Reading a Designed Interface Residue by Residue: A Minibinder Against a Bacterial Prolyl Isomerase

The target is a peptidyl-prolyl cis-trans isomerase from a Gemmatimonadota bacterium, or possibly one domain of it. Enzymes of this class speed the cis-trans flipping of the peptide bond that precedes a proline. The binder is a minibinder of 63 residues.

Target sequence: MEFDATLDLDGPDLVRLDSGLRYLVLGEGTGEPAASGDQVEIRYTGWLTDGREFDSGSFPFALGGGGVIAGFDQGVEGMKVGERRTIVIPPELGYGETGAAGGLIPPGATLVFGIELTRITR

Starting binder sequence: SMSYQEKSDLIYELIQRIRALGPPPEIREVVDEYNSMLIISNMTEEELDEAIEELKELLKELQ

This is the structural model for those sequences.
Amino acid sequence: MEFDATLDLDGPDLVRLDSGLRYLVLGEGTGEPAASGDQVEIRYTGWLTDGREFDSGSFPFALGGGGVIAGFDQGVEGMKVGERRTIVIPPELGYGETGAAGGLIPPGATLVFGIELTRITR
Amino acid sequence: SMSYQEKSDLIYELIQRIRALGPPPEIREVVDEYNSMLIISNMTEEELDEAIEELKELLKELQ
Repeated sequence: MEFDATLDLDGPDLVRLDSGLRYLVLGEGTGEPAASGDQVEIRYTGWLTDGREFDSGSFPFALGGGGVIAGFDQGVEGMKVGERRTIVIPPELGYGETGAAGGLIPPGATLVFGIELTRITR
Repeated sequence: SMSYQEKSDLIYELIQRIRALGPPPEIREVVDEYNSMLIISNMTEEELDEAIEELKELLKELQ
């Protein structure tokens, strides 16, 4: 996945949750939507808002189990298999003022992830 | 003893050191899983300790 420098993070097409999470659906999926308690797997690429990629990969987790940063639980909730989103995670739902990865994710960073839901196991 | 953040930072440093050595596929896969956990997962302090121990062993094997 590539960073979309033209994405307007304040644009009208973004869904905004009360928590401050924002997301944009880039591709629709099919089937039942992911819900809390499901085991899910995502393919992801993560960037800082300046376009620097900090990681990419695939990651399985229990949705809503508290085992991932809160932005991921919220950003994956309701996705269908094959759905693609850009999610925008404010620091409060990510790494806050601490940062991560030896400073690769700086304090106060907003994170941008491109994600695809690849599997749901119930 | 190390703080949570110090352990997290050490894991990232160990991952970078191992990747720089061009590890074989089986080691690369383990390292990639830890990197994803570090970025996405809320690792417990026990999980951080286990990751540090395993990553140090992998680095030692490659050197």

Structures and outcomes alike are computed by a prediction model here, and no experiment has tested them.

The site on the target is a largely oily hollow with polar points on its rim. F54, F59, F72, V68, I69, L104, I105 and F113 supply greasy surface. Y44 and Y95 add aromatic rings that also carry hydroxyls, and D55 brings a negative charge. Around them run loops rich in glycine and alanine, G66 to G67 and T98 to G102, where the target's backbone is exposed and can form hydrogen bonds. The starting binder has no confidently predicted placement on this surface, so its own contacts cannot be listed. Each mutant below is compared with the template, meaning the best design so far, and a replacement is carried forward only when it does better.

The first mutant combines two replacements in the starting binder, Y12G in helix 1 and L38K in helix 2. With no reliable placement for the template, what Y12 and L38 touch is unknown. Mutant Y12G with L38K; the predicted target binding is diminished, and the template stays as it is. The mutant has no confident placement either, so the contacts explain nothing. The pair does remove an aromatic ring and an oily side chain together, which may cost greasy contact, but the two effects cannot be separated.

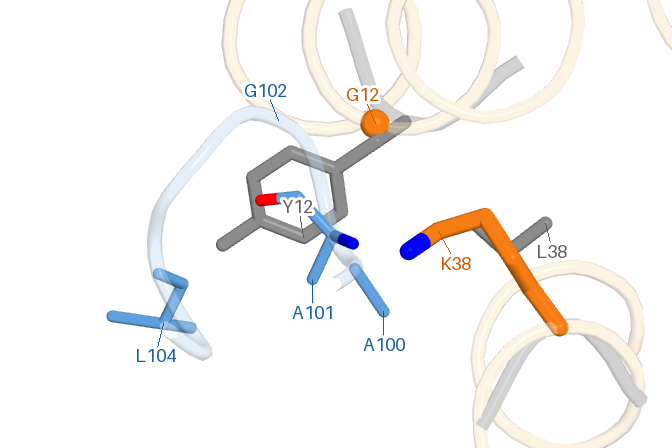
Close-up of Y12G and L38K near A100, A101, G102 and L104 of the target, with old side chains in gray, new ones in orange and target residues in blue. The close-ups each come from a single predicted structure, whose polar contacts are dashed; the discussion ignores those that don't recur across predictions.

The next replacement is S8N, in helix 1 of the same starting binder. Again, the contacts of the old serine are not known. There is reason to expect that S8N makes binding to the target stronger, and the mutant becomes the new template. The interface can now be read with confidence, and the side chain of N8 forms a hydrogen bond to the backbone of A101. Asparagine is longer than serine and ends in a polar amide, which probably suits an exposed stretch of loop backbone.

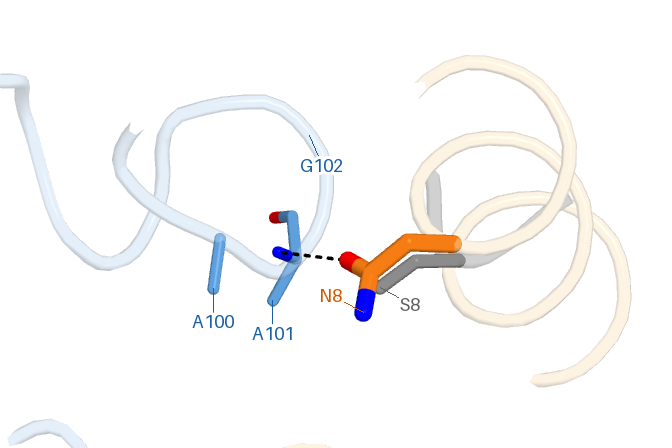
Close-up of S8N near A100, A101 and G102 of the target.

Q5M also lies in helix 1, near its start. In the template, Q5 rests against T98 of the target. Binding verdict, Q5M in the binder: steady, by prediction, so the template keeps its glutamine. M5 rests against T98 just as Q5 does. This edge of the site seems to accept either a polar or an oily side chain of similar length.

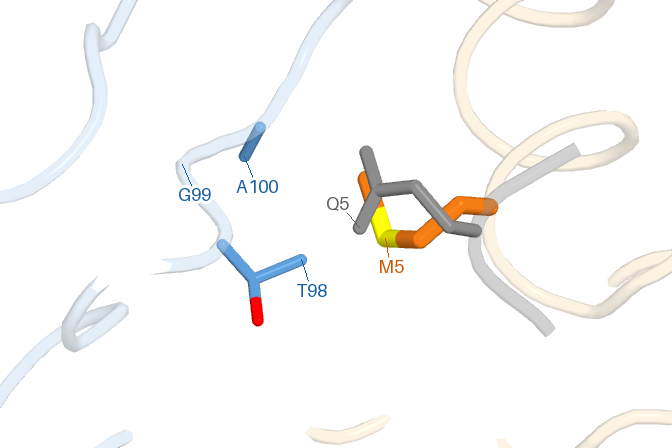
Close-up of Q5M near T98, G99 and A100 of the target.

N35F moves to helix 2, where N35 of the template forms a hydrogen bond to D55 of the target. N35F is evaluated for its effect on predicted binding to the target, and the call is favorable; F35 enters the template. The hydrogen bond is gone, and the phenylalanine instead lies against D55 and L104. The likely gain is greasy contact with L104, enough to outweigh one polar link.

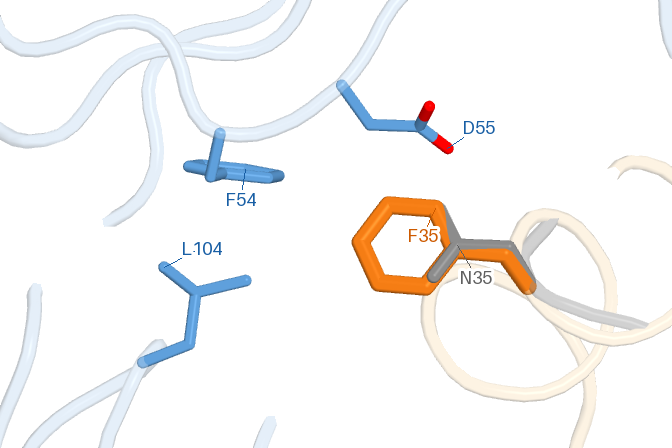
Close-up of N35F near F54, D55 and L104 of the target.

L38V is a small change in the same helix. L38 packs against A101 of the target, while its backbone forms a hydrogen bond to Y95. As long as L38V is included, the binder is expected to underperform the template, which therefore keeps L38. The listed contacts are the same for V38 as for L38, so they do not account for the loss. Valine is smaller than leucine, and a less complete fit against A101 is one possibility.

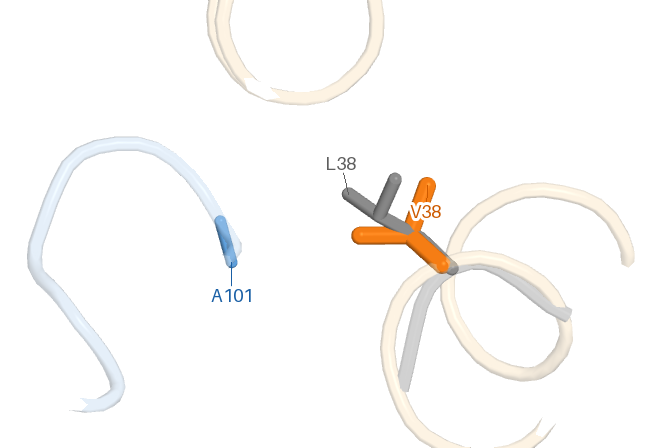
Close-up of L38V near A101 of the target.

The following mutant carries M37L and L38R together, side by side in helix 2. M37 packs against F59 of the target, and L38 makes the contacts with A101 and Y95 just described. Record for M37L with L38R. Predicted outcome: a large loss of affinity, and the template is unchanged. The binder no longer has a confident placement, so neither new residue has contacts to report. A charged arginine in place of an oily leucine is the more drastic swap, but this pair alone does not show which replacement does the harm.

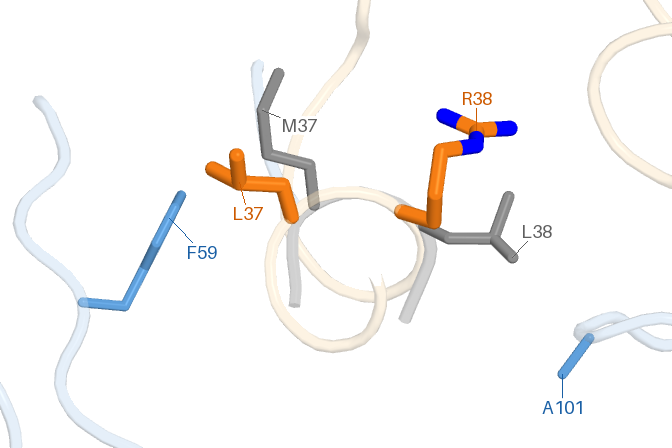
Close-up of M37L and L38R near F59 and A101 of the target.

N8I revisits helix 1. In the template, the side chain of N8 holds the backbone of A101 by a hydrogen bond. Mutant N8I; the predicted target binding is greatly diminished, and N8 stays. The confident placement disappears with the replacement. Isoleucine has a purely oily side chain that cannot form the hydrogen bond, which fits the earlier gain when asparagine arrived at this position.

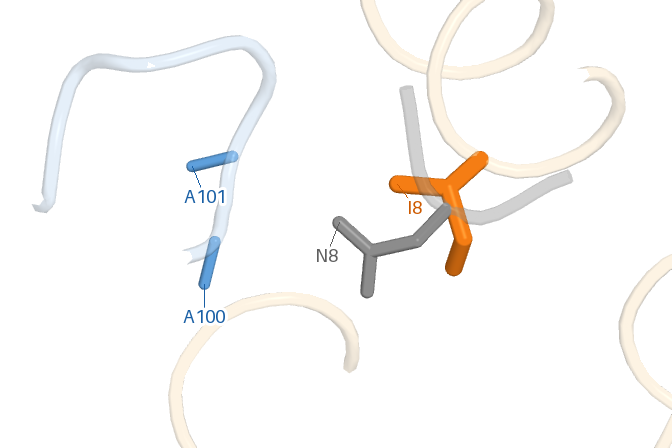
Close-up of N8I near A100 and A101 of the target.

D9R and I40E are tried together. D9, in helix 1, packs on G102 of the target, and its side chain forms a hydrogen bond to that residue's backbone. I40, in helix 2, sits among Y44, F59, V68 and F72, and its backbone pairs with that of I69. There is reason to expect that D9R with I40E makes binding to the target much weaker, so neither is kept. No dependable contacts remain. A negative charge placed among so many oily and aromatic groups is a plausible cause, though D9R may contribute as well.

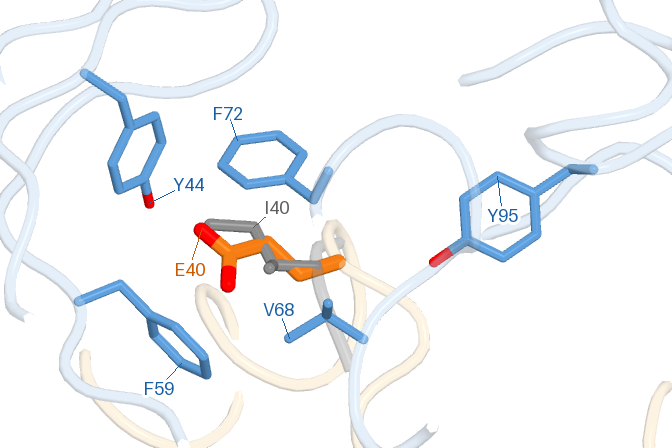
Close-up of I40E, laid onto the earlier design's pose, near Y44, F59, V68, F72 and Y95 of the target.

Y12F and I39L form the next pair. Y12 in helix 1 packs on A101 and L104 of the target. I39 in helix 2 packs on F54, D55 and I105, and its backbone forms a hydrogen bond to Y95. Binding verdict, Y12F with I39L in the binder: worsened, by prediction; the template stands. F12 keeps A101 but loses L104, and L39 keeps F54, D55 and the Y95 bond but loses I105. Elsewhere, S36 gains a hydrogen bond to D55, while D9 no longer packs on G102 or L38 on A101. The loss of greasy contact probably outweighs the added bond, but the two replacements share the blame.

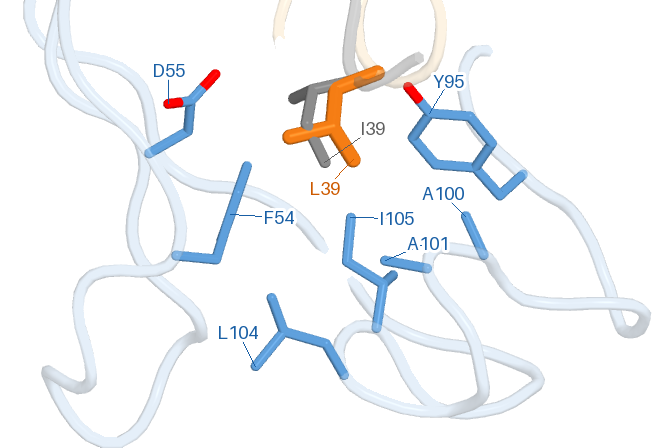
Close-up of I39L near F54, D55, Y95, A100, A101, L104 and I105 of the target.

L38K now stands alone, on a template whose placement is confident. L38 still packs on A101 of the target and bonds to Y95 through its backbone. L38K is evaluated for its effect on predicted binding to the target, and the call is strongly unfavorable; L38 remains. The binder loses its confident placement. Lysine puts a positive charge where an oily side chain had met the small, greasy A101, and that mismatch is the likely reason.

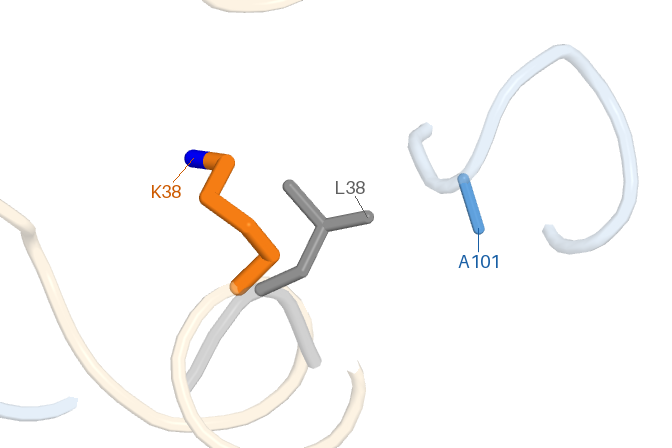
Close-up of L38K near A101 of the target.

N42D lies in the loop after helix 2. N42 packs on G67 and V68 of the target, its backbone pairs with that of G67, and its side chain forms a hydrogen bond to the backbone of V68. As long as N42D is included, the binder is expected to underperform the template, so N42 is retained. D42 keeps the backbone pairing and the contact with V68, but loses the side-chain hydrogen bond and the packing on G67. A negatively charged acid appears to suit this stretch of backbone less well than a neutral amide.

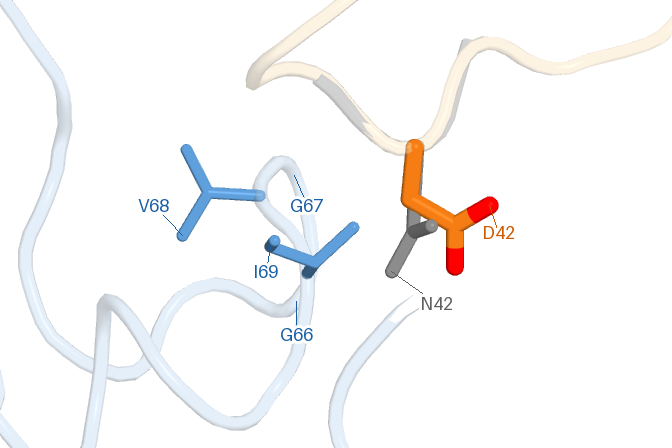
Close-up of N42D near G66, G67, V68 and I69 of the target.

Q5L and I39R come as a pair. Q5 rests against T98 of the target, and I39 packs on F54, D55 and I105 while its backbone bonds to Y95. Record for Q5L with I39R. Predicted outcome: a large loss of affinity, with the template left as it was. The placement is no longer confident. Arginine brings charge and bulk into a mostly oily pocket, which may well be the greater fault, since position 5 tolerates methionine. Even so, Q5L is not tested by itself.

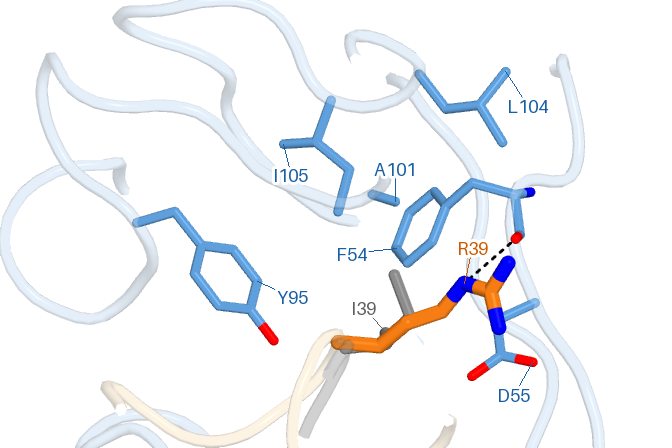
Close-up of I39R near F54, D55, Y95, A101, L104 and I105 of the target.

S36K is in helix 2. S36 forms a hydrogen bond to Y44 of the target and packs on F59. Mutant S36K; the predicted target binding is diminished, and S36 stays in the template. K36 still packs on F59, but its hydrogen bond now goes to the backbone of S58 instead of to Y44, and the neighboring M37 loses its own contact with F59. The long, charged side chain seems to trade good contacts for a poorer one.

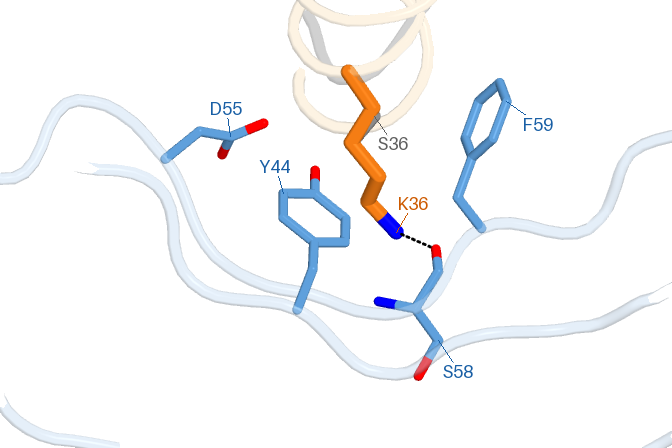
Close-up of S36K near Y44, D55, S58 and F59 of the target.

S36H tests the same position with a ring. The serine it replaces has the same contacts as before, a hydrogen bond to Y44 and packing on F59. There is reason to expect that S36H makes binding to the target much stronger, and H36 joins the template. H36 keeps both of those contacts and adds a hydrogen bond to D55. Histidine is both aromatic and polar, so it can plausibly serve the ring of F59 and the polar groups of Y44 and D55 at once.

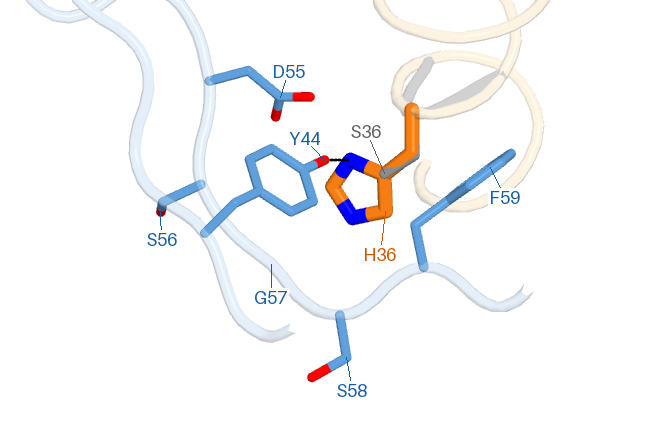
Close-up of S36H near Y44, D55, S56, G57, S58 and F59 of the target.

E46K reverses a charge in helix 3. E46 has no lasting contact with the target. Binding verdict, E46K in the binder: steady, by prediction, and the template keeps E46. K46 makes no lasting contact either. A position this detached from the interface would be expected to matter little to it.

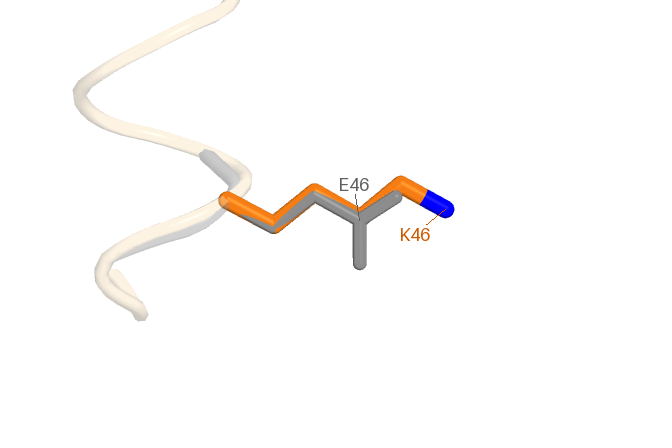
Close-up of E46K, where no target residue is near enough to be drawn.

D9N and F35M are introduced together. D9 packs on G102 of the target and forms a hydrogen bond to its backbone, while F35 lies against D55 and L104. D9N with F35M is evaluated for its effect on predicted binding to the target, and the call is favorable; both replacements enter the template. N9 repeats the contacts of D9. M35 makes only light contact with F54, D55 and L104, and I39 gains packing on F113. Losing a negative charge or fitting a more flexible oily side chain could each help, but nothing here separates them.

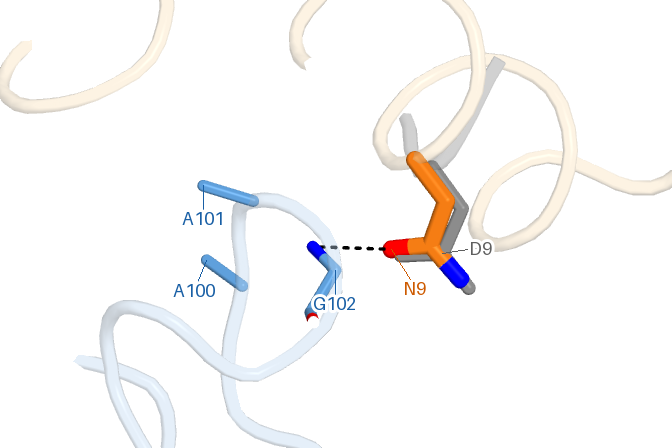
Close-up of D9N near A100, A101 and G102 of the target.

Y12F returns, this time with S41N. Y12 packs on A101 and L104 of the target, and S41, in the loop after helix 2, lightly touches F59, G67, V68 and Y95. As long as Y12F and S41N are included, the binder is expected to underperform the template, which keeps Y12 and S41. F12 holds both contacts of the tyrosine, and N41 packs on F59, so the contacts do not explain the loss. The missing hydroxyl of Y12 may matter, but S41N could equally be at fault.

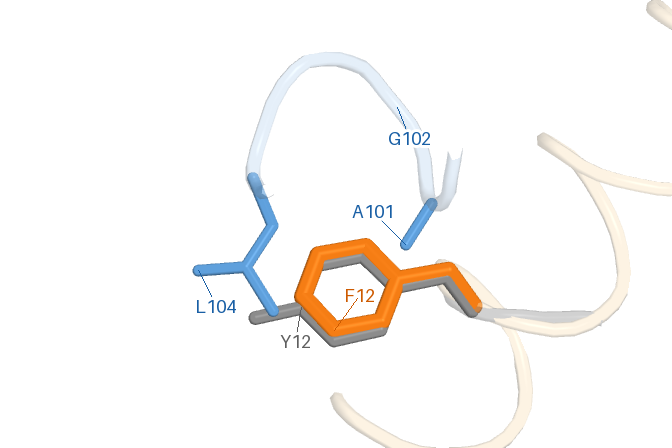
Close-up of Y12F near A101, G102 and L104 of the target.

H36K replaces the histidine gained earlier. H36 forms hydrogen bonds to Y44 and D55 of the target and packs on Y44 and F59. Record for H36K. Predicted outcome: a large loss of affinity, so H36 stays. K36 packs on F59 but bonds only to the backbone of S58, as lysine did when it replaced serine. N8 gains contact with A100, and I39 loses F113. Lysine lacks an aromatic ring, and giving up both Y44 and D55 is the probable cost.

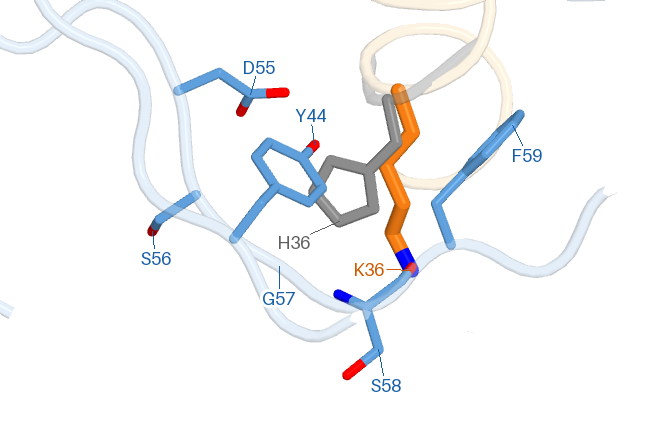
Close-up of H36K near Y44, D55, S56, G57, S58 and F59 of the target.

The best design overall is the template that carries S8N, D9N, S36H and, at position 35, methionine in place of the original asparagine. It is predicted to bind far better than the starting binder, and its placement on the target is confident.

Final binder sequence: SMSYQEKNNLIYELIQRIRALGPPPEIREVVDEYMHMLIISNMTEEELDEAIEELKELLKELQ

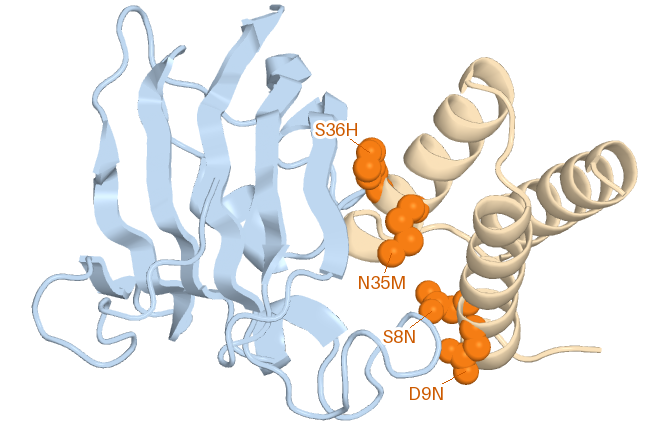
The whole final complex, with the target in pale blue, the binder in pale orange and the side chains that differ from the start as orange spheres.

What the predictions favor for this target is an oily core in helix 2 framed by well-placed polar groups. Position 38 needs leucine: valine is worse, and lysine alone costs the confident placement. Positions 39 and 40 fill the greasy hollow around F54, F59, V68, F72, I105 and F113, and isoleucine serves at both. Charge there looks harmful, although each charged variant came with a second replacement. M37 packs on F59, but its own importance remains unsettled.

Position 36 wants a side chain that reaches both Y44 and D55 while covering F59. Histidine does this, serine does part of it, and lysine fails from either starting point. Position 35 favors an oily side chain near L104 over asparagine; whether methionine improves on phenylalanine is unresolved.

Along the glycine and alanine loops, the predictions favor neutral amides that bond to the target's backbone: N8 to A101 and N42 to G66 and V68. An oily residue at 8 or an acid at 42 is best avoided. N9 makes a similar bond to G102, though its advantage over aspartate is not isolated. Tyrosine at 12 is the safer choice, since both mutants with phenylalanine there do worse, each alongside another change. Position 5 is tolerant of methionine, and position 46, away from the interface, offers little to gain.